A minibinder against a nucleoside hydrolase domain protein from Eubacteriales

The target, an inosine/uridine-preferring nucleoside hydrolase domain-containing protein: MFLIWLGGHSFLSKDNKEFNFKQDIQAVRTVFESKVKLTIIPCKNVASNLRTSIYELEHFLKGKSELCDYLCQRFYNDRIYGIKERRVIWDISVIAYMVNKEWFETEEISCPNINDDTSYETTENNHNITVVNYLNVDKIYKDLFKKLGEN

The starting binder, 63 residues long: EMEELTIETAEEKLKELMESDDESVFNQILAVAGIIEVLKERNIEIRAKLNPGGSMIIEAEEE

Predicted structure:
């Protein structure tokens, strides 16, 4: 059994200001304290590199299936972003790590303590966890588009 | 808070997400579609929590 967690803007950020964050802190502590085999994929500077564009999606997916056409259309119609803007597809990082760990570079660290202000406190006294520090965007997207377009 | 995803429940989740007018769910739609492909390829139990706006947790056990 292993656990993969996408989270990490909280590694470097102290911007949590809402009541809901206190519940999020306890959930994070529960995961870290569980001693399950844990891999963290940081959002900032790691998962944030997973950018794609409508042009890329259409090139690989358009016409391949009803789902693929839906994905292209949904991406195109999104009013949060302009048509030409790339966007980050954060959550696929977790699936990609599960599919092939060779697309990632990792390091082992002692599990940090979590301060009440949501910051991490580094230590050498806890069990080890895995942290991703690099992912191969091209290989991840190539595999994803192949799986979606050929199935 | 964590859901077990089988091919059937993941397909139901995908349909639910595709019916949403919320423009922020695209990442989850793509992630659930990817999970379905993994479930077709591997004998694996997957449990997931999908949060809008970027945090995702997967717990997996391969048989």
């Amino acid at each position: 059994m292993f656990l993969i967690w996408l989270g990490g803007h909280s590694f470097l950020s102290k911007d949590n200001k809402e009541f809901n964050f206190k519940q999020d802190i306890q959930a994070v502590r529960t995961v870290f304290e569980s001693k399950v085999k844990l891999t963290i994929i940081p959002c900032k500077n790691v998962a944030s590199n997973l950018r794609t564009s409508i042009y890329e999606l259409e090139h690989f997916l358009k016409g391949k299936s009803e789902l693929c056409d839906y994905l292209c259309q949904r991406f195109y119609n999104d009013r949060i972003y302009g048509i030409k803007e790339r966007r980050v597809i954060w959550d696929i990082s977790v699936i990609a790590y599960m599919v092939n760990k060779e697309w990632f570079e990792t390091e082992e660290i002692s599990c940090p303590n979590i301060n009440d202000d949501t910051s991490y406190e580094t230590t050498e006294n806890n069990h080890n966890i895995t942290v991703v520090n690099y992912l191969n965007v091209d290989k991840i997207y190539k595999d994803l588009f192949k799986k979606l377009g050929e199935n | 808070e964590m859901e077990e995803l089988t091919i059937e429940t993941a397909e139901e989740k995908l349909k639910e997400l595709m019916e949403s007018d919320d423009e922020s769910v695209f990442n989850q739609i793509l992630a659930v579609a990817g999970i379905i492909e993994v479930l077709k390829e591997r004998n694996i139990e997957i449990r997931a929590k999908l949060n809008p706006g970027g945090s995702m947790i997967i717990e997996a056990e391969e048989e």

The site had two parts. The binder's second helix lay against a largely hydrophobic target surface formed by Leu71, Phe75, Ile89, Ile92, Ile95 and Leu144, with Arg74, Asp78, Asp91 and Lys147 around it. The binder's second strand paired with the target strand running from Phe2 to Leu6, beside the target's Val94 and Met98. All structures and effects on binding described here were computed predictions, and none was measured.

The first step combined D22E and E23Y. The binder's Asp22 had a backbone hydrogen bond to the target's Arg74, while Glu23 sat near the like-charged target Asp78 and bonded to the backbone of Arg79 and Ile80. The pair made predicted binding no different and was not kept. Tyr23 met the target's Asp78 and Ile83 and made a backbone bond to Arg87, perhaps just replacing what was lost.

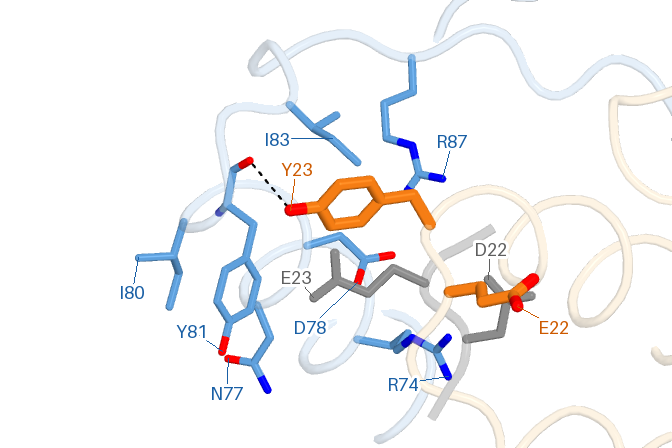
E23Y and D22E near the target's Arg74, Asp78 and Arg87, with old side chains gray, new ones orange and target residues blue. In every panel, a dashed line is a polar contact in that particular model; the text goes by what most predictions agree on, which may be fewer bonds.

Next came S20Y and A31L. Binder Ser20 bonded through its backbone to target Arg74, and binder Ala31 rested on target Asp91. For this variant, expected binding was weaker than the starting design's. The backbone bond survived, but Leu31 met target Ile95 instead, and contacts with target Ile89, Met98 and Asn151 disappeared. The larger leucine may have nudged the helix.

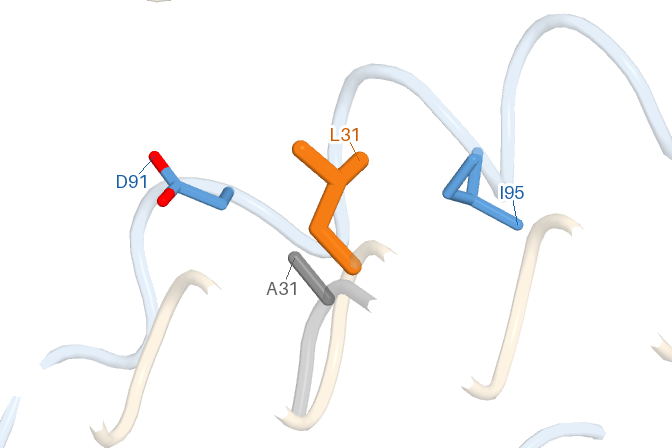
A31L beside the target's Asp91 and Ile95.

L30E changed a binder leucine nestled among the target's Leu71, Ile89, Ile92 and Leu144. Under this mutation, predicted affinity went down. The glutamate lost Ile92 and Leu144, and presumably paid to shed water in a pocket offering no compensating charge.

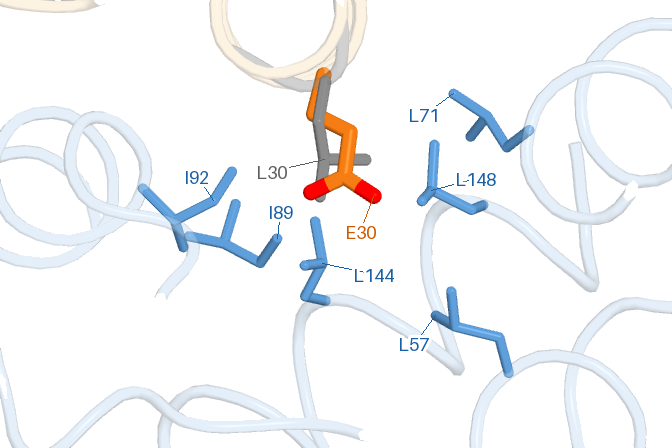
L30E among the target's Leu71, Ile89, Ile92 and Leu144.

E41Q and R42Q altered the end of the binder's second helix, where Glu41 formed a salt bridge with target Lys147 and Arg42 bonded to the backbone of target Met98. Together they made modelled binding weaker. The glutamines only grazed those partners, and either loss could have mattered.

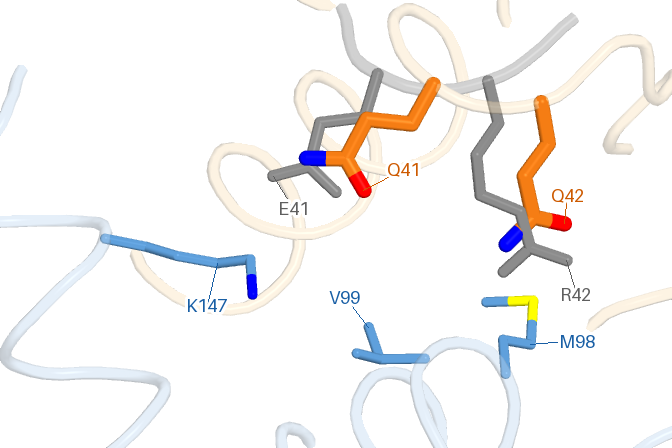
R42Q and E41Q near the target's Met98 and Lys147.

E23P returned to the binder glutamate beside the target's Asp78, Arg79 and Ile80. For this variant, expected binding was stronger than the starting design's, and it became the current lead. Pro23 lay against the target's Asp78, Tyr81 and Ile83 with a backbone bond to Arg87, which binder Phe26 now reached too. Tyrosine had also removed the charge repulsion, without a net gain, so proline probably added something through its fit against Tyr81 or its suitability for the start of a helix.

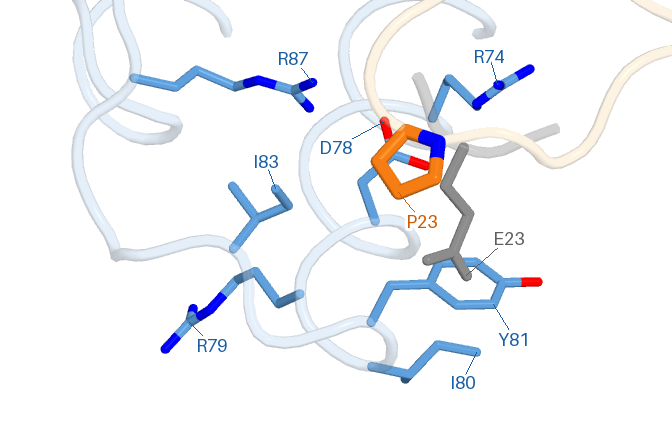
E23P with the target's Asp78, Tyr81, Ile83 and Arg87.

The following step paired Q28E, at a binder residue that brushed target Asp91, with L30F in the pocket lined by target Leu71 and Ile92. Predicted affinity held steady, and the lead stood. Glu28 stayed peripheral, while Phe30 reached further, to the target's Leu57 and Leu148. The pocket apparently had room for a ring, with no evident reward.

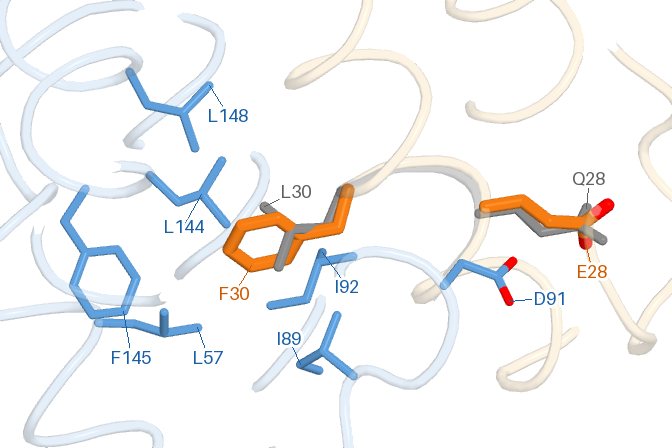
L30F and Q28E with the target's Leu57, Asp91, Ile92 and Leu148.

M2Q and E41D changed binder Met2, which touched target Leu3, and binder Glu41, the partner of target Lys147. They made predicted binding weaker. Both replacements were left with only glancing contact, and binder Leu30 slipped off target Leu71. Aspartate seemed too short for the salt bridge, though the cost could not be assigned to it.

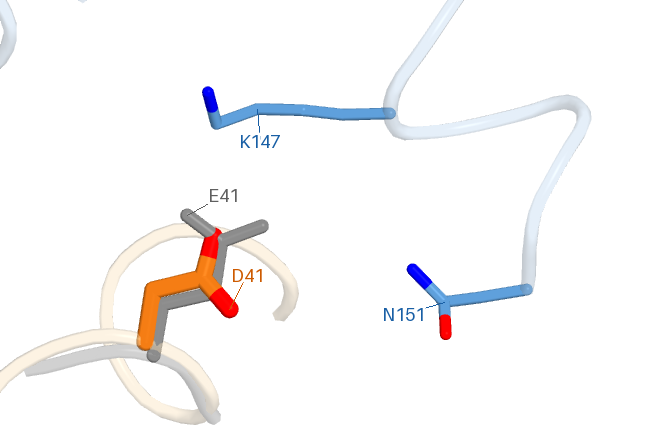
E41D near the target's Lys147 and Asn151.

D21P and L30I came next. Binder Asp21 skimmed the target's Arg74 and Tyr81, and Leu30 occupied its hydrophobic pocket. We would have expected binding on par with the current lead's, and neither mutation was kept at this step. Pro21 remained marginal and Ile30 retained the leucine's partners, suggesting that the pocket tolerated different hydrophobic shapes.

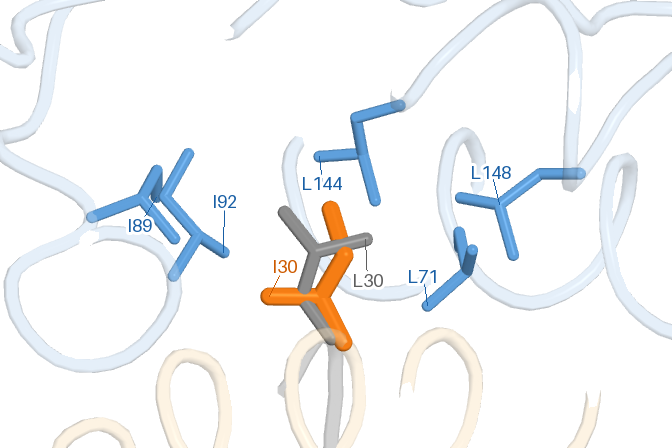
L30I among the target's Leu71, Ile89, Ile92 and Leu144.

P23A was then combined with I58K. Binder Pro23 touched the target's Asp78, Tyr81 and Ile83, while binder Ile58 paired its backbone with target Ile4 and leaned on Val94. Under these mutations, computed affinity went down. Ala23 lost Tyr81, and Lys58 gave up both its interactions for a contact with target Met1. A charge probably suited that hydrophobic seam poorly, but the lost proline may also have counted.

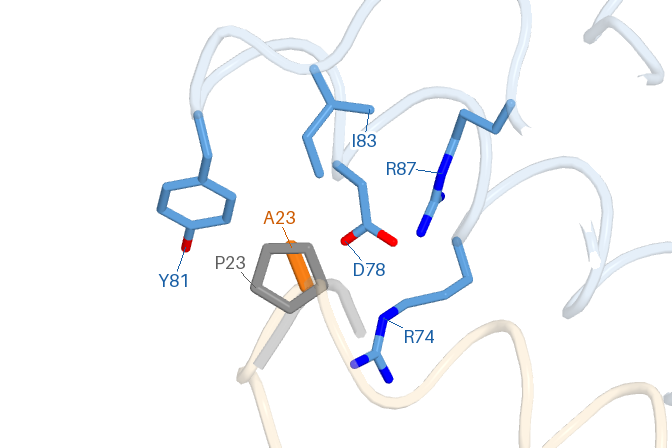
P23A with the target's Asp78, Tyr81, Ile83 and Arg87.

N27R and A31L enlarged binder residues lying against target Ile89 and Asp91, respectively. They made modelled binding weaker. Arg27 gained a salt bridge to target Asp91 and Leu31 reached target Ile95, yet binder Pro23 came away from target Asp78, Tyr81 and Ile83. Added bulk may have displaced the helix. Both variants with Leu31 had now fared worse, though each carried another mutation.

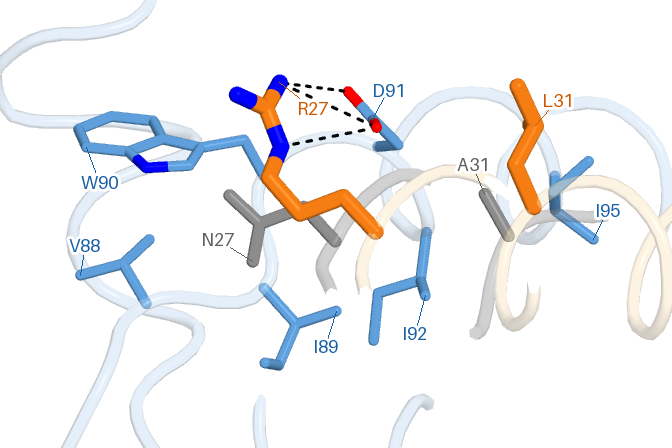
N27R and A31L near the target's Trp90, Asp91 and Ile95.

I58A and A60V both lay in the binder's second strand, where Ile58 paired with target Ile4 and touched Val94, and Ala60 paired with target Phe2. For this variant, expected binding was stronger than the current lead's, and both mutations were carried forward. The backbone bonds remained. Ala58 relinquished Val94, while Val60 touched the target's Met98 as well as Phe2. Moving bulk along the strand may have improved the fit, and valine favors strands, but the two effects were not separated.

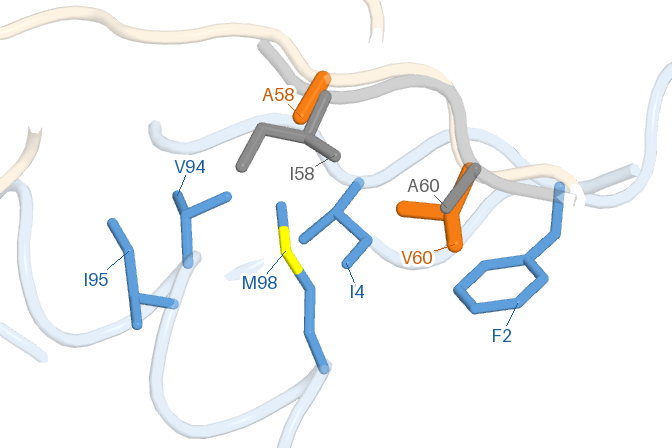
I58A and A60V with the target's Phe2, Ile4, Val94 and Met98.

N27I and G34I followed. Binder Asn27 now contacted the target's Ile89, Trp90 and Asp91, and binder Gly34 scarcely reached target Ile95 and Leu144. Predicted affinity held steady, leaving the lead unchanged. Ile34 found the target's Ile92, Leu144 and Leu148, but Ile27 lost Trp90 and binder Leu30 lost target Leu71 and Leu144. The gains and losses plausibly cancelled.

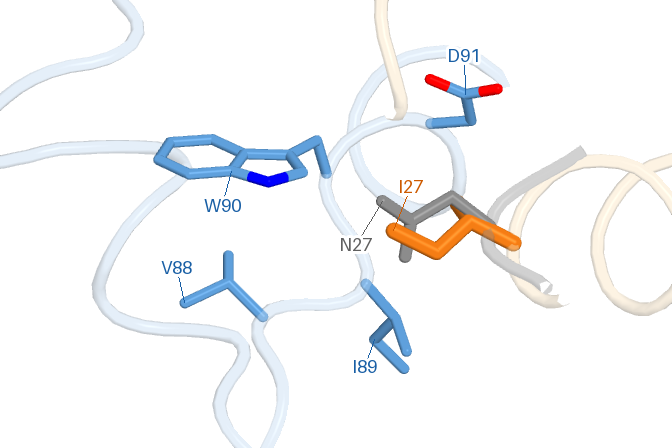
N27I beside the target's Ile89, Trp90 and Asp91.

E37S and E62L removed two binder glutamates, Glu37 lying along the target's Lys147 and Asn151 and Glu62 just brushing target Phe2 and Lys101. The pair made predicted binding weaker. Ser37 hardly reached Lys147, and Leu62 found no stable partner. Losing the long acidic side chain at 37 seemed the likelier cause.

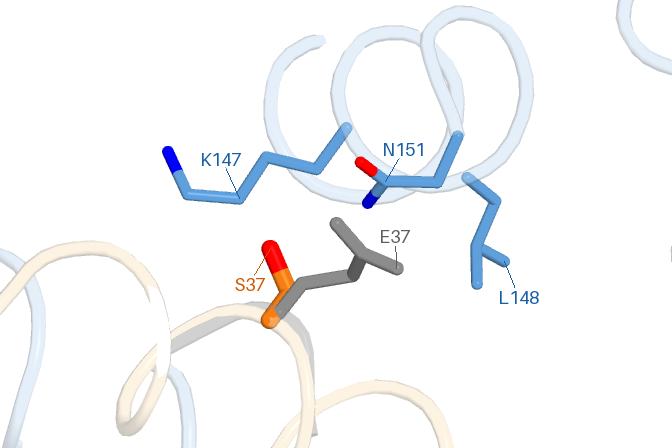
E37S near the target's Lys147 and Asn151.

L30E was tried again on the current lead, where the leucine still touched the target's Leu71, Ile89, Ile92 and Leu144. Expected binding was far weaker than the lead's. This time the glutamate lost only Leu71, so the penalty more likely came from burying a charge than from missing contacts.

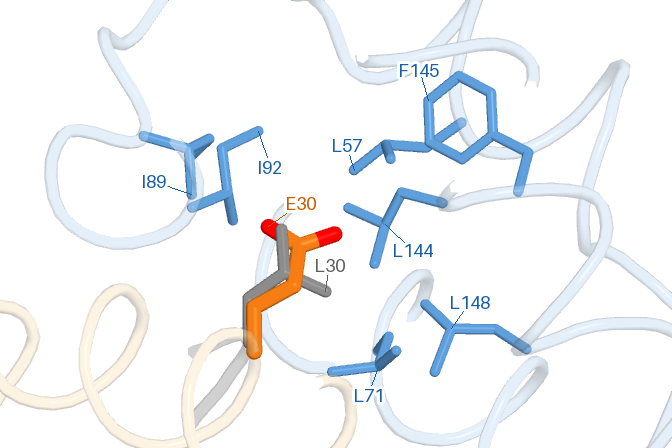
L30E among the target's Leu71, Ile89, Ile92 and Leu144.

I57L changed a binder strand residue resting on target Trp5. Under this mutation, modelled affinity held steady, and it was set aside. Leucine additionally reached the target's Leu3 and Val31, but the isoleucine apparently covered this patch well enough.

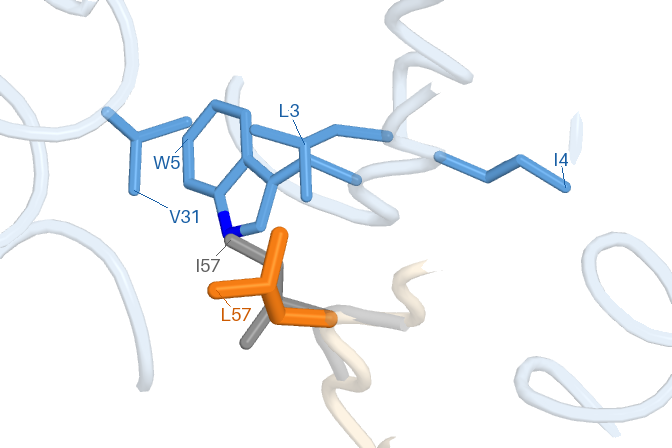
I57L with the target's Leu3, Trp5 and Val31.

M2L and F26V were made together. Binder Met2 by now only skimmed target Leu3, whereas binder Phe26 was surrounded by the target's Leu71, Arg74, Phe75, Arg87 and Ile89. The mutations made predicted binding far weaker. Leu2 stayed marginal, while Val26 kept only Arg74, and binder Pro23 and Leu30 lost contacts too. The ring had most likely anchored this end of the helix.

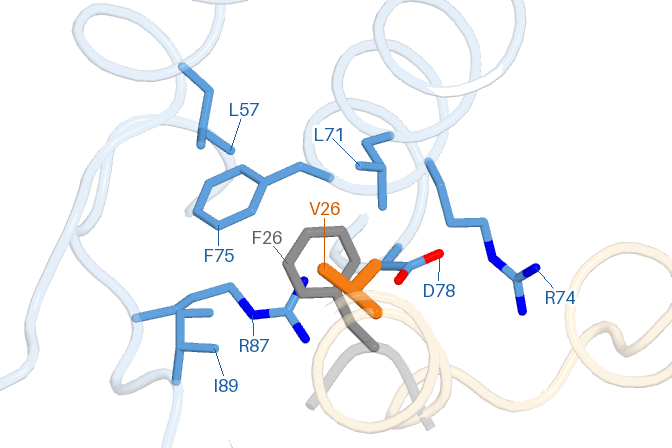
F26V among the target's Leu71, Arg74, Phe75, Arg87 and Ile89.

I57M revisited the binder isoleucine on target Trp5. We would have expected binding on par with the current lead's, so the isoleucine stayed. Like leucine, methionine extended to the target's Leu3 and Val31, again suggesting that extra reach here bought little.

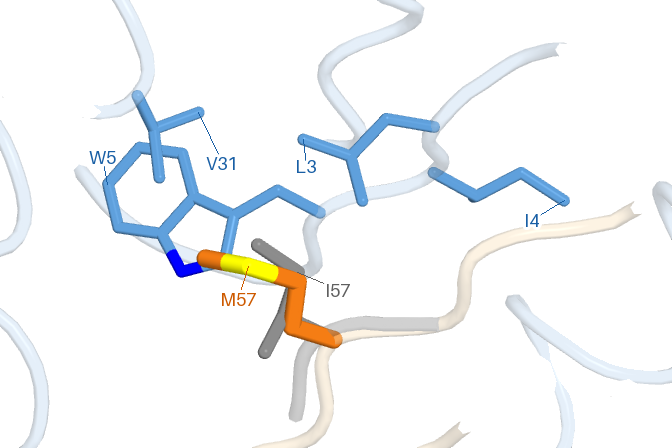
I57M with the target's Leu3, Trp5 and Val31.

D22S and E41D changed binder Asp22, with its backbone bond to target Arg74, and binder Glu41, bridged to target Lys147. Computed affinity held steady, and the pair was not adopted. Ser22 kept the bond, which needed no particular side chain. Asp41 lost the salt bridge, so that exposed interaction was probably dispensable here, unless the serine compensated.

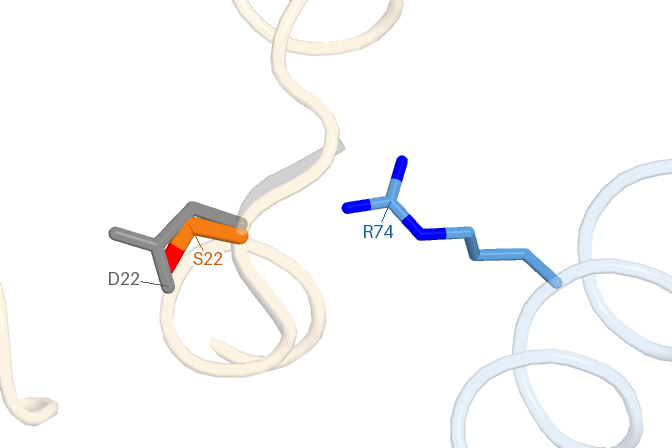
D22S beside the target's Arg74.

L30I was then paired with G34Y. Binder Leu30 sat among the target's Leu71, Ile89, Ile92 and Leu144, and Gly34 made only faint contact with target Ile95 and Leu144. The pair made predicted binding stronger and became the current lead. Ile30 touched the target's Leu71, Leu144 and Leu148. Tyr34 spread across target Ile92, Ile95, Ala96, Leu144 and Lys147 and hydrogen-bonded to Asp143. It probably supplied the gain by filling the space and satisfying a polar partner, which Ile34 could not do, but it was never tested alone.

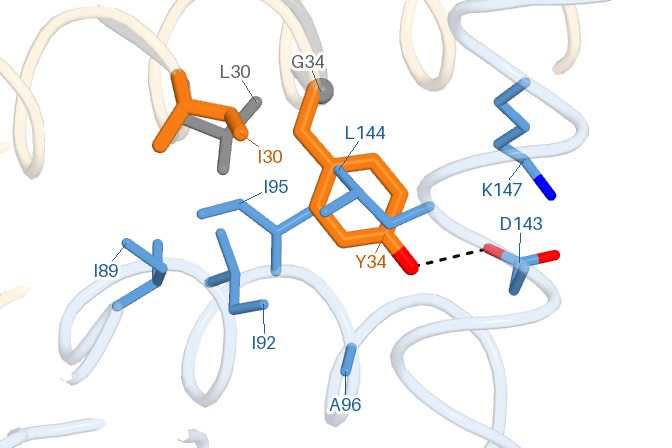
G34Y and L30I with the target's Ile92, Ile95, Asp143, Leu144 and Lys147.

That design was the best overall, carrying E23P, L30I, G34Y, I58A and A60V. Its modelled interface was confident, and its predicted binding was far stronger than the starting design's.

The final sequence: EMEELTIETAEEKLKELMESDDPSVFNQIIAVAYIIEVLKERNIEIRAKLNPGGSMIAEVEEE

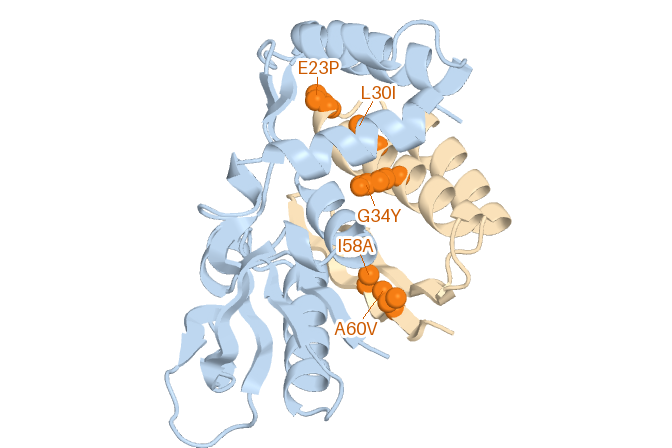
The whole final complex, with the target pale blue, the binder pale orange and side chains that differ from the start as orange spheres.

For this target, the predictions favored a helix anchored by a large aromatic at binder position 26, an uncharged hydrophobe at 30 and, apparently, a tyrosine at 34 reaching target Asp143. They favored proline at 23, beside target Asp78 and Tyr81, and probably a small residue at 31 and glutamate at 37. Along the strand, they favored intact backbone pairing with the target's Phe2, Ile4 and Leu6, with alanine at binder 58 alongside valine at 60, and any of the hydrophobes tried at 57. The clearest things to avoid were an acid at 30 and a shrunken side chain at 26. Lysine at 58 and added bulk at 31 also looked unfavorable, though they appeared only in combination with other mutations.